The starting design was a 66-residue minibinder, modelled against a DNA-binding response regulator from Bacteroidota (possibly a single domain of it).

Target sequence: MKSKIEILIVDDHKMFLEGLSSILSSEEHIHVAAILTEGREALAYLDRHHVDLVMTDISMPIMDGVELNAALKKHPVCPKTLVVSTESNPPTIQKLIKGGADGYLLKNAEKKELLTAIERIAEGGKYFSKEVQDKYTESLFATVPKVNVHAELSKREKEILSLIVEEYTAHEIAEKLFISQHTVNTHRKNLLSKLGVKNTAGLVKHTIINGLLK

Starting binder: SNEQAEMYYKTKGMLEYFRARQRRRARGEVDEDDMTLEEVIAMLRELPLPEDHFEVFKTLLEAYAQ

The predicted pose of the binder on its target:
Amino acid sequence: MKSKIEILIVDDHKMFLEGLSSILSSEEHIHVAAILTEGREALAYLDRHHVDLVMTDISMPIMDGVELNAALKKHPVCPKTLVVSTESNPPTIQKLIKGGADGYLLKNAEKKELLTAIERIAEGGKYFSKEVQDKYTESLFATVPKVNVHAELSKREKEILSLIVEEYTAHEIAEKLFISQHTVNTHRKNLLSKLGVKNTAGLVKHTIINGLLK
Amino acid sequence: SNEQAEMYYKTKGMLEYFRARQRRRARGEVDEDDMTLEEVIAMLRELPLPEDHFEVFKTLLEAYAQ
């Protein structure tokens, strides 16, 4: 007999609770054990019932999602937690991640992403959506000017770097740029020096990590 | 400022790189030249990030690892 993931959903918006419960109940491996409108009810529920995962909103009266997550992590059962909220302000994201939340999604998440998050968390992992990650990252830099981190590279060096990342050989690069292989190798050596890497693999890793290729 | 932009792109690039690495590993496409989780965290540590922010990014990276 297959064991289902036992989920408790907490949100002060009744229509959202019912809608989310309906979506999840269509999945054979998920059981929505209860839907609750108040965080203290969730703590009381855990005293009497098995729950694998608590899905919680943030903005709730009396006990908000930050407070609920903290209380859940101190609870003897210590269920997994998945935040699902419209709120995306970076101090709150920081508090929840540092507070041990196992996942964080925005309410606009697609069903597929929601199911992926639930399954990964139930298996002992964590899931933070790209949107939550991006919101937090962007907030650290109030304005992020478009700055080319390779401002010291020549236009030719940038062209060669791009072709190296696309795995063209020195011969192929020479043909594409109408220059000698010797000239290509000279530029490659200059790239190694300027970027502080020892070989082509280092160039590729450095370029990817600095976000030069999308 | 240029310093802020550099820190943003390096942080974002590290997170994106590691997510892509994990997707490849899930498909069985292991590259022995890929950076380890520890190496990416070490590079992140070298950035002038406040400790609170470093801990959040470390948690995000760890979430994408096995």

All structures and binding effects were predicted computationally, and none was measured.

The binder engaged the target mainly through helices 1 and 3. Along helix 3, Val56, Phe57, Thr59 and Leu60 covered a largely hydrophobic surface that included target Ile97, Phe128, Tyr136 and Leu140. Binder Asp52 formed a salt bridge with target Lys98, while binder His53 and Tyr64 hydrogen-bonded to target Tyr136 and the Phe128 backbone, respectively. On helix 1, Met7, Tyr8 and Tyr9 lay against the region around target Phe141 and Val144.

## Variant 1: position 56

The p.Val56Met variant, set against the starting design, was a weaker predicted binder. In helix 3, the valine had sat among target Gln94, Ile97, Lys98 and Tyr136. The variant could not be placed reliably, so its contacts are unknown, but the site may suit a compact side chain better than a long one.

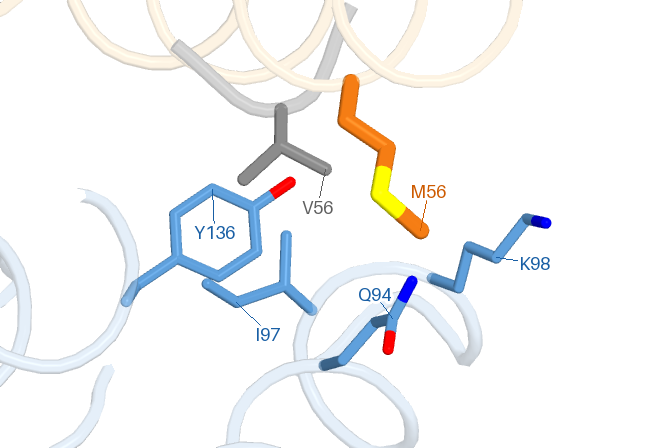
Close-up of p.Val56Met, with the old side chain in gray, the new one in orange and target Gln94, Ile97, Lys98 and Tyr136 in blue. Each close-up shows one of several predicted models, with close polar atoms joined by dashes; the text counts only contacts that most of the models share.

## Variant 2: positions 63 and 64

Together, p.Ala63Gln and p.Tyr64Arg weakened the predicted interaction, and the starting design remained the running best. At the end of helix 3, the alanine had touched target Lys126 and Phe128, and the tyrosine had bonded to the Phe128 backbone. No dependable model of the new complex emerged, and this variant could not separate the two edits.

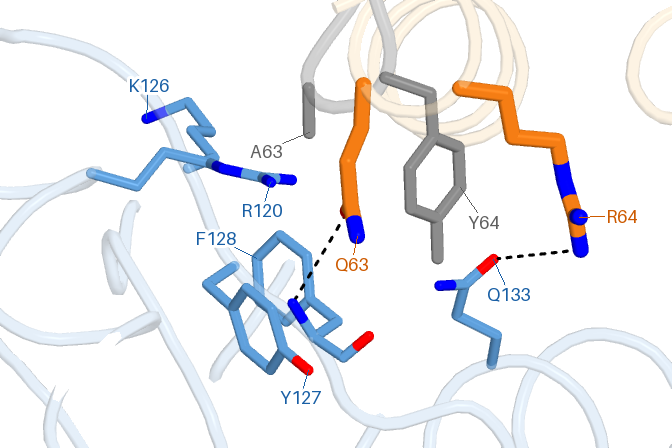
Edits p.Ala63Gln and p.Tyr64Arg beside target Arg120, Lys126, Tyr127, Phe128 and Gln133.

## Variant 3: position 60

In silico, the p.Leu60Phe variant's affinity improved over the running best. This helix 3 position kept its contacts with target Phe128 and Gln133 and now also reached Ile97 and Tyr136. The larger ring probably filled the space between the target's aromatic residues more completely. Although some contacts elsewhere lapsed, including that of binder Ala5 with target Pro145, the edit was carried forward.

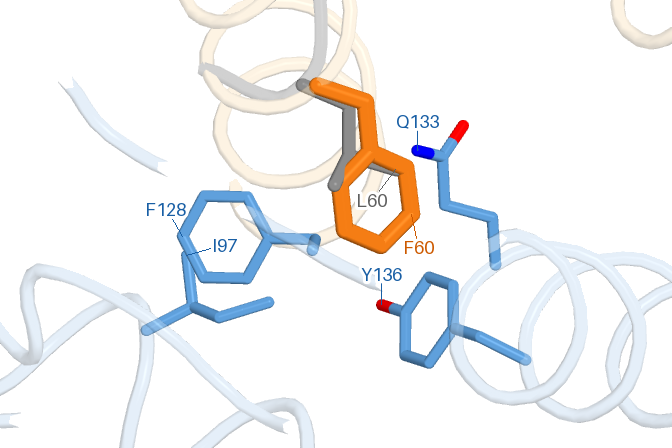
Edit p.Leu60Phe among target Ile97, Phe128, Gln133 and Tyr136.

## Variant 4: positions 4 and 34

Introducing p.Gln4Ile in helix 1 and p.Asp34Ala in a binder loop left predicted binding about as it was. Both original residues had only grazed the target. The isoleucine met target Val144 and the alanine met target Ala201 and Val204, but binder Arg27 lost its salt bridge to target Glu167. Gains and losses may have cancelled, and neither edit was kept.

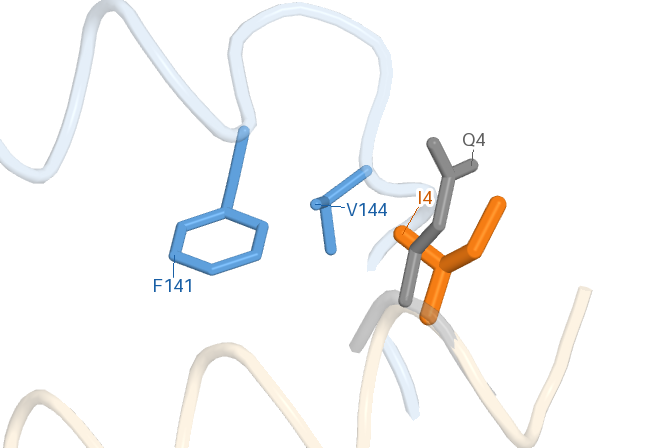
Edit p.Gln4Ile with target Phe141 and Val144.

## Variant 5: positions 4 and 34

The variant with p.Gln4Met and p.Asp34Trp was predicted to be roughly equivalent to the running best, and was not retained. The methionine rested on target Phe141, whereas the tryptophan found no stable partner, and binder Arg27 again lost its salt bridge. Added hydrophobic bulk at these peripheral positions appeared to bring no net benefit.

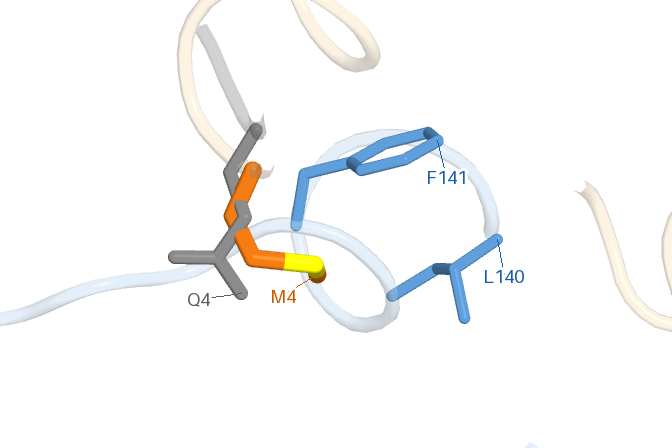
Edit p.Gln4Met with target Leu140 and Phe141.

## Variant 6: positions 13 and 64

The pairing of p.Gly13Val and p.Tyr64Val left the modelled interaction essentially alone, and neither edit was kept. In helix 1, Val13 gained contact with target Val165, while binder Lys10 and Met14 settled against target Ile208. In helix 3, Val64 lost the hydrogen bond that the tyrosine made to target Gln133 in the running best. One edit may have offset the other.

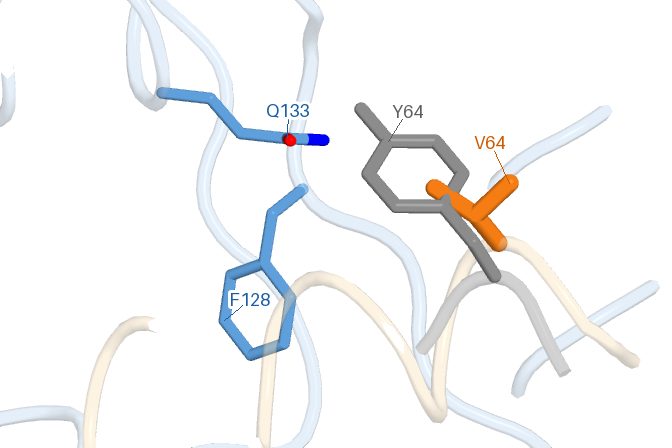
Edit p.Tyr64Val near target Phe128 and Gln133.

## Variant 7: positions 56 and 66

With p.Val56Leu and p.Gln66Met, computed affinity declined relative to the running best, and both edits were dropped. The valine had contacted target Gln94, Ile97 and Tyr136, and the binder's terminal glutamine had touched target Gly125. The variant's placement was uncertain. The decline was consistent with limited room at position 56, although the terminal edit could have contributed.

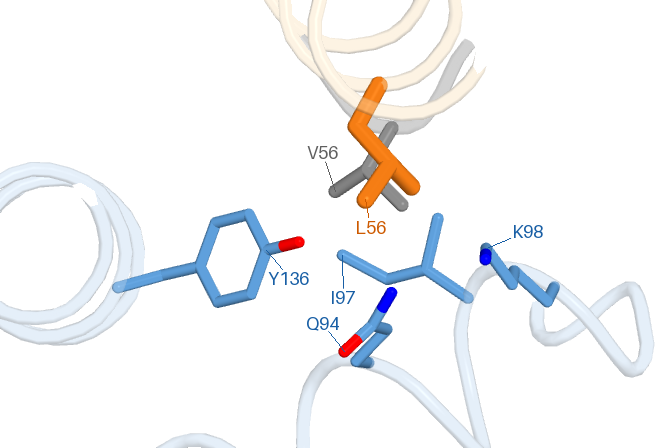
Edit p.Val56Leu among target Gln94, Ile97, Lys98 and Tyr136.

## Variant 8: position 63

On its own, p.Ala63Gln in the binder greatly strengthened predicted binding. The alanine had lain against target Lys126 and Phe128, with a backbone hydrogen bond to target Arg120. The glutamine instead leaned on target Tyr127 and hydrogen-bonded to the target's Phe128 backbone and to Gln133. Its amide probably satisfied polar groups that a methyl group could not.

The edit joined Phe60 in the running best. The result also cast suspicion on p.Tyr64Arg in variant 2, although that variant lacked Phe60.

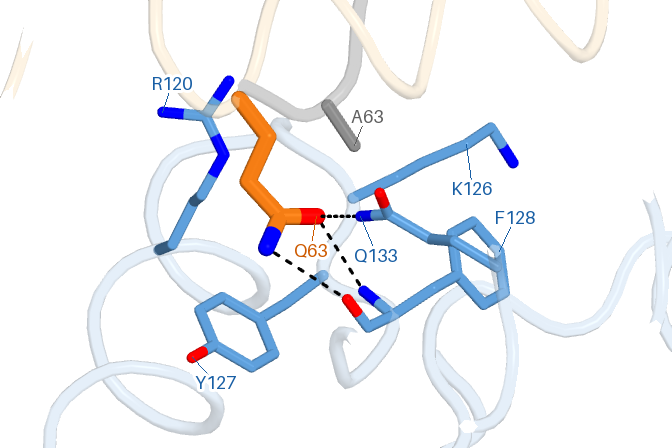
Edit p.Ala63Gln with target Arg120, Lys126, Tyr127, Phe128 and Gln133.

## Variant 9: position 4

The p.Gln4Met variant, set against the new running best, was an equivalent predicted binder. The glutamine had skimmed target Leu140, Phe141 and Ala142, and the methionine made firmer contact with Phe141. This contact at the interface edge apparently added little, and the glutamine stayed.

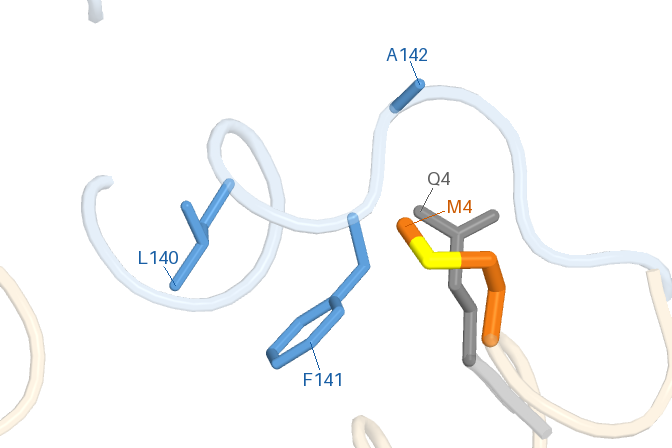
Edit p.Gln4Met beside target Leu140, Phe141 and Ala142.

## Variant 10: positions 24 and 59

The joint effect of p.Arg24Lys and p.Thr59His was to weaken the predicted interaction, so neither was adopted. In helix 1, the lysine preserved the charge but not the arginine's salt bridge to target Glu167, and binder Arg27 lost its bridge to the same residue. In helix 3, the histidine contacted target Lys126 as the threonine had. Either the lost ion pairs or the bulkier ring could have been responsible.

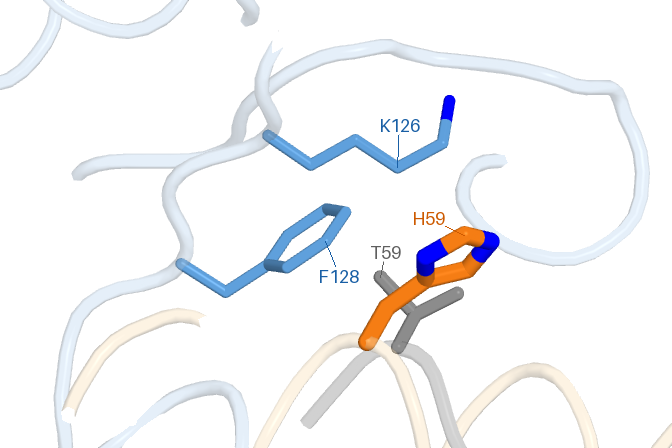
Edit p.Thr59His with target Lys126 and Phe128.

## Variant 11: position 57

In silico, the p.Phe57His variant's affinity was on par with the running best. From helix 3, both rings contacted target Tyr136 and Thr137, but the histidine exchanged contact with target Leu140 for a hydrogen bond to Thr137. The polar gain plausibly balanced the hydrophobic loss. The phenylalanine was retained.

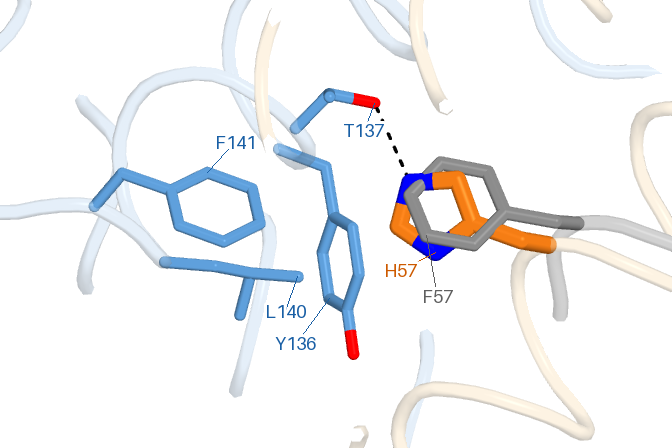
Edit p.Phe57His among target Tyr136, Thr137, Leu140 and Phe141.

## Variant 12: positions 10 and 18

Placing p.Lys10Gly and p.Phe18Met in binder helix 1 strengthened predicted binding, and both were carried forward. Direct contacts did not explain this: position 10 stayed at the fringe of target Ile209, and position 18 had no persistent partner before or after.

The binder did shift, however. Its Tyr8 gained a hydrogen bond to target Glu138 and its Tyr9 reached target Ile209, while its Tyr17 left target Ile208 and the salt bridges to target Glu167 disappeared. The benefit may have come from this repositioning, but could not be assigned to either edit.

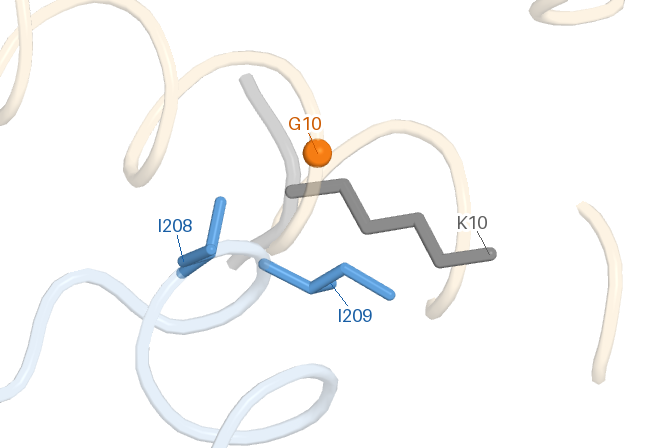
Edit p.Lys10Gly near target Ile208 and Ile209.

## Variant 13: position 5

The p.Ala5Gly variant was predicted to bind about as well as the running best, and was not kept. Both residues, early in helix 1, only brushed target Val144. The binder moved and lost the newly gained contacts of its Tyr8 and Tyr9, which suggested that those contacts were not decisive by themselves.

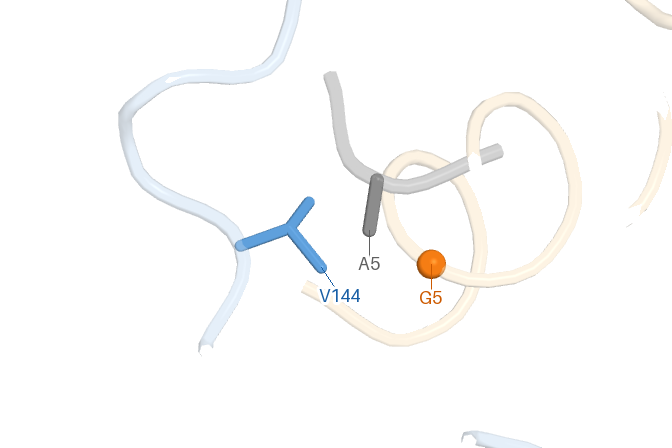
Edit p.Ala5Gly beside target Val144.

## Variant 14: position 15

The predicted effect of p.Leu15Val was a weaker interaction, and the leucine stayed. From helix 1, it had lightly touched target Gln133 and Thr137, whereas the valine approached only Gln133. So small a difference did not readily explain the outcome. The β-branched valine may have suited the helix less well, and contacts along helix 1 did rearrange.

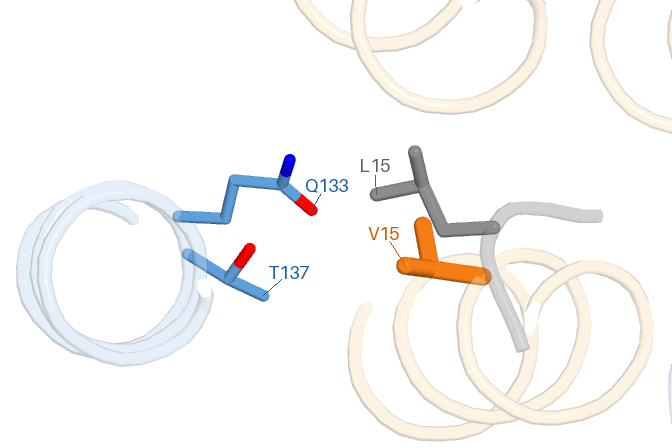
Edit p.Leu15Val with target Gln133 and Thr137.

## Variant 15: positions 49 and 57

With p.Leu49Arg and p.Phe57Met, computed affinity fell far below the running best, and both edits were discarded. The leucine, in a binder loop, had made marginal contact with target Phe141, and the phenylalanine had covered target Tyr136, Thr137 and Leu140. No reliable binding arrangement was obtained. A charge near this hydrophobic patch, the loss of the ring, or both could account for the decline.

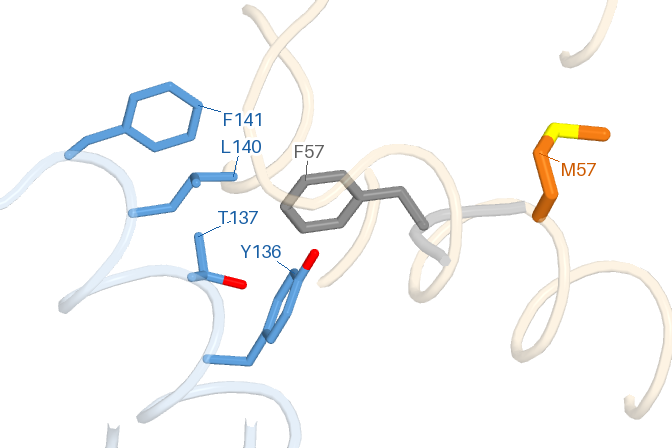
Edit p.Phe57Met, with the variant laid onto the earlier design's pose, beside target Tyr136, Thr137, Leu140 and Phe141.

## Variant 16: position 7

In binder helix 1, p.Met7Trp weakened predicted binding and was not retained. Both side chains rested on target Phe141, but with tryptophan the binder shifted, losing its Tyr8 hydrogen bond to target Glu138 and its Tyr9 contact with target Ile209. Variant 13 had tolerated those losses, so a poorer fit of the large, rigid indole may have mattered more.

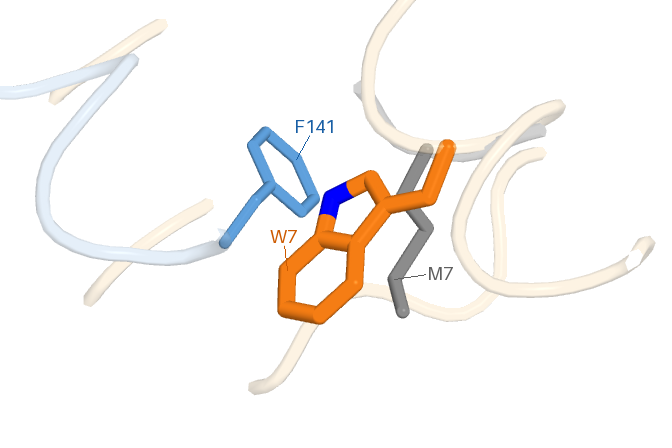
Edit p.Met7Trp at target Phe141, with the old binder laid onto the new pose.

## Variant 17: position 64

The p.Tyr64Arg variant was a weaker predicted binder than the running best, and the tyrosine stayed. At the end of helix 3, the arginine still hydrogen-bonded to target Gln133 but lacked the ring's close packing against it. The binder shifted, and its Arg19 lost a hydrogen bond to that residue, while its Tyr8 and Tyr9 lost contact with target Thr137 and Ile209. Because valine had been tolerated here alongside p.Gly13Val, arginine's charge or length may have mattered more than the missing ring.

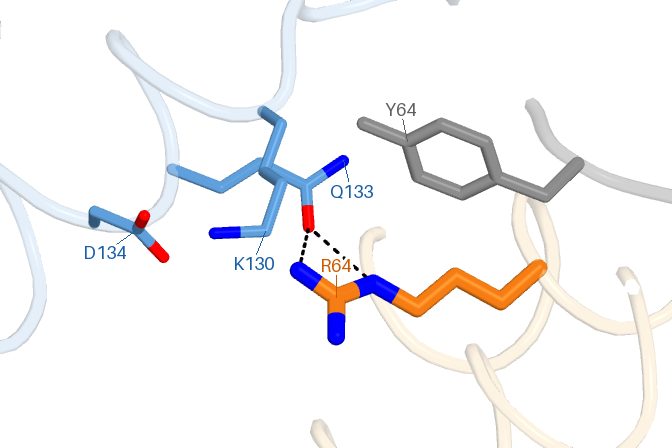
Edit p.Tyr64Arg near target Lys130, Gln133 and Asp134.

## The best design and the target's preferences

The best design was variant 12, which carried p.Lys10Gly, p.Phe18Met, p.Leu60Phe and p.Ala63Gln. It was predicted to bind far better than the starting design, and its interface was modelled with confidence.

Final binder: SNEQAEMYYGTKGMLEYMRARQRRRARGEVDEDDMTLEEVIAMLRELPLPEDHFEVFKTFLEQYAQ

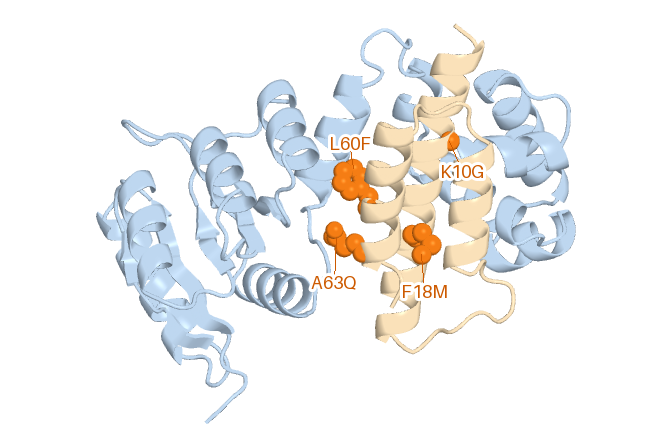
The whole final complex, with the target in pale blue, the binder in pale orange and side chains that differ from the start as orange spheres.

The predictions favor a binder anchored by helix 3. The clearest preferences are an aromatic ring at position 60, against target Ile97, Phe128 and Tyr136, and a glutamine at 63 that hydrogen-bonds to the target's Phe128 backbone and Gln133. They also favor a compact valine at 56 and, less certainly, a ring at 57, where phenylalanine and histidine performed alike. On helix 1, Met7, Tyr8 and Tyr9 extend the interface around target Phe141, and Gly10 and Met18 are favored as a pair.

Extra hydrophobic contact at binder position 4 offers no predicted gain. The predictions argue against longer side chains at 56, tryptophan at 7, valine at 15 and arginine at 64. They also disfavor a binder combining Lys24 with His59 and, most strongly, one combining Arg49 with Met57.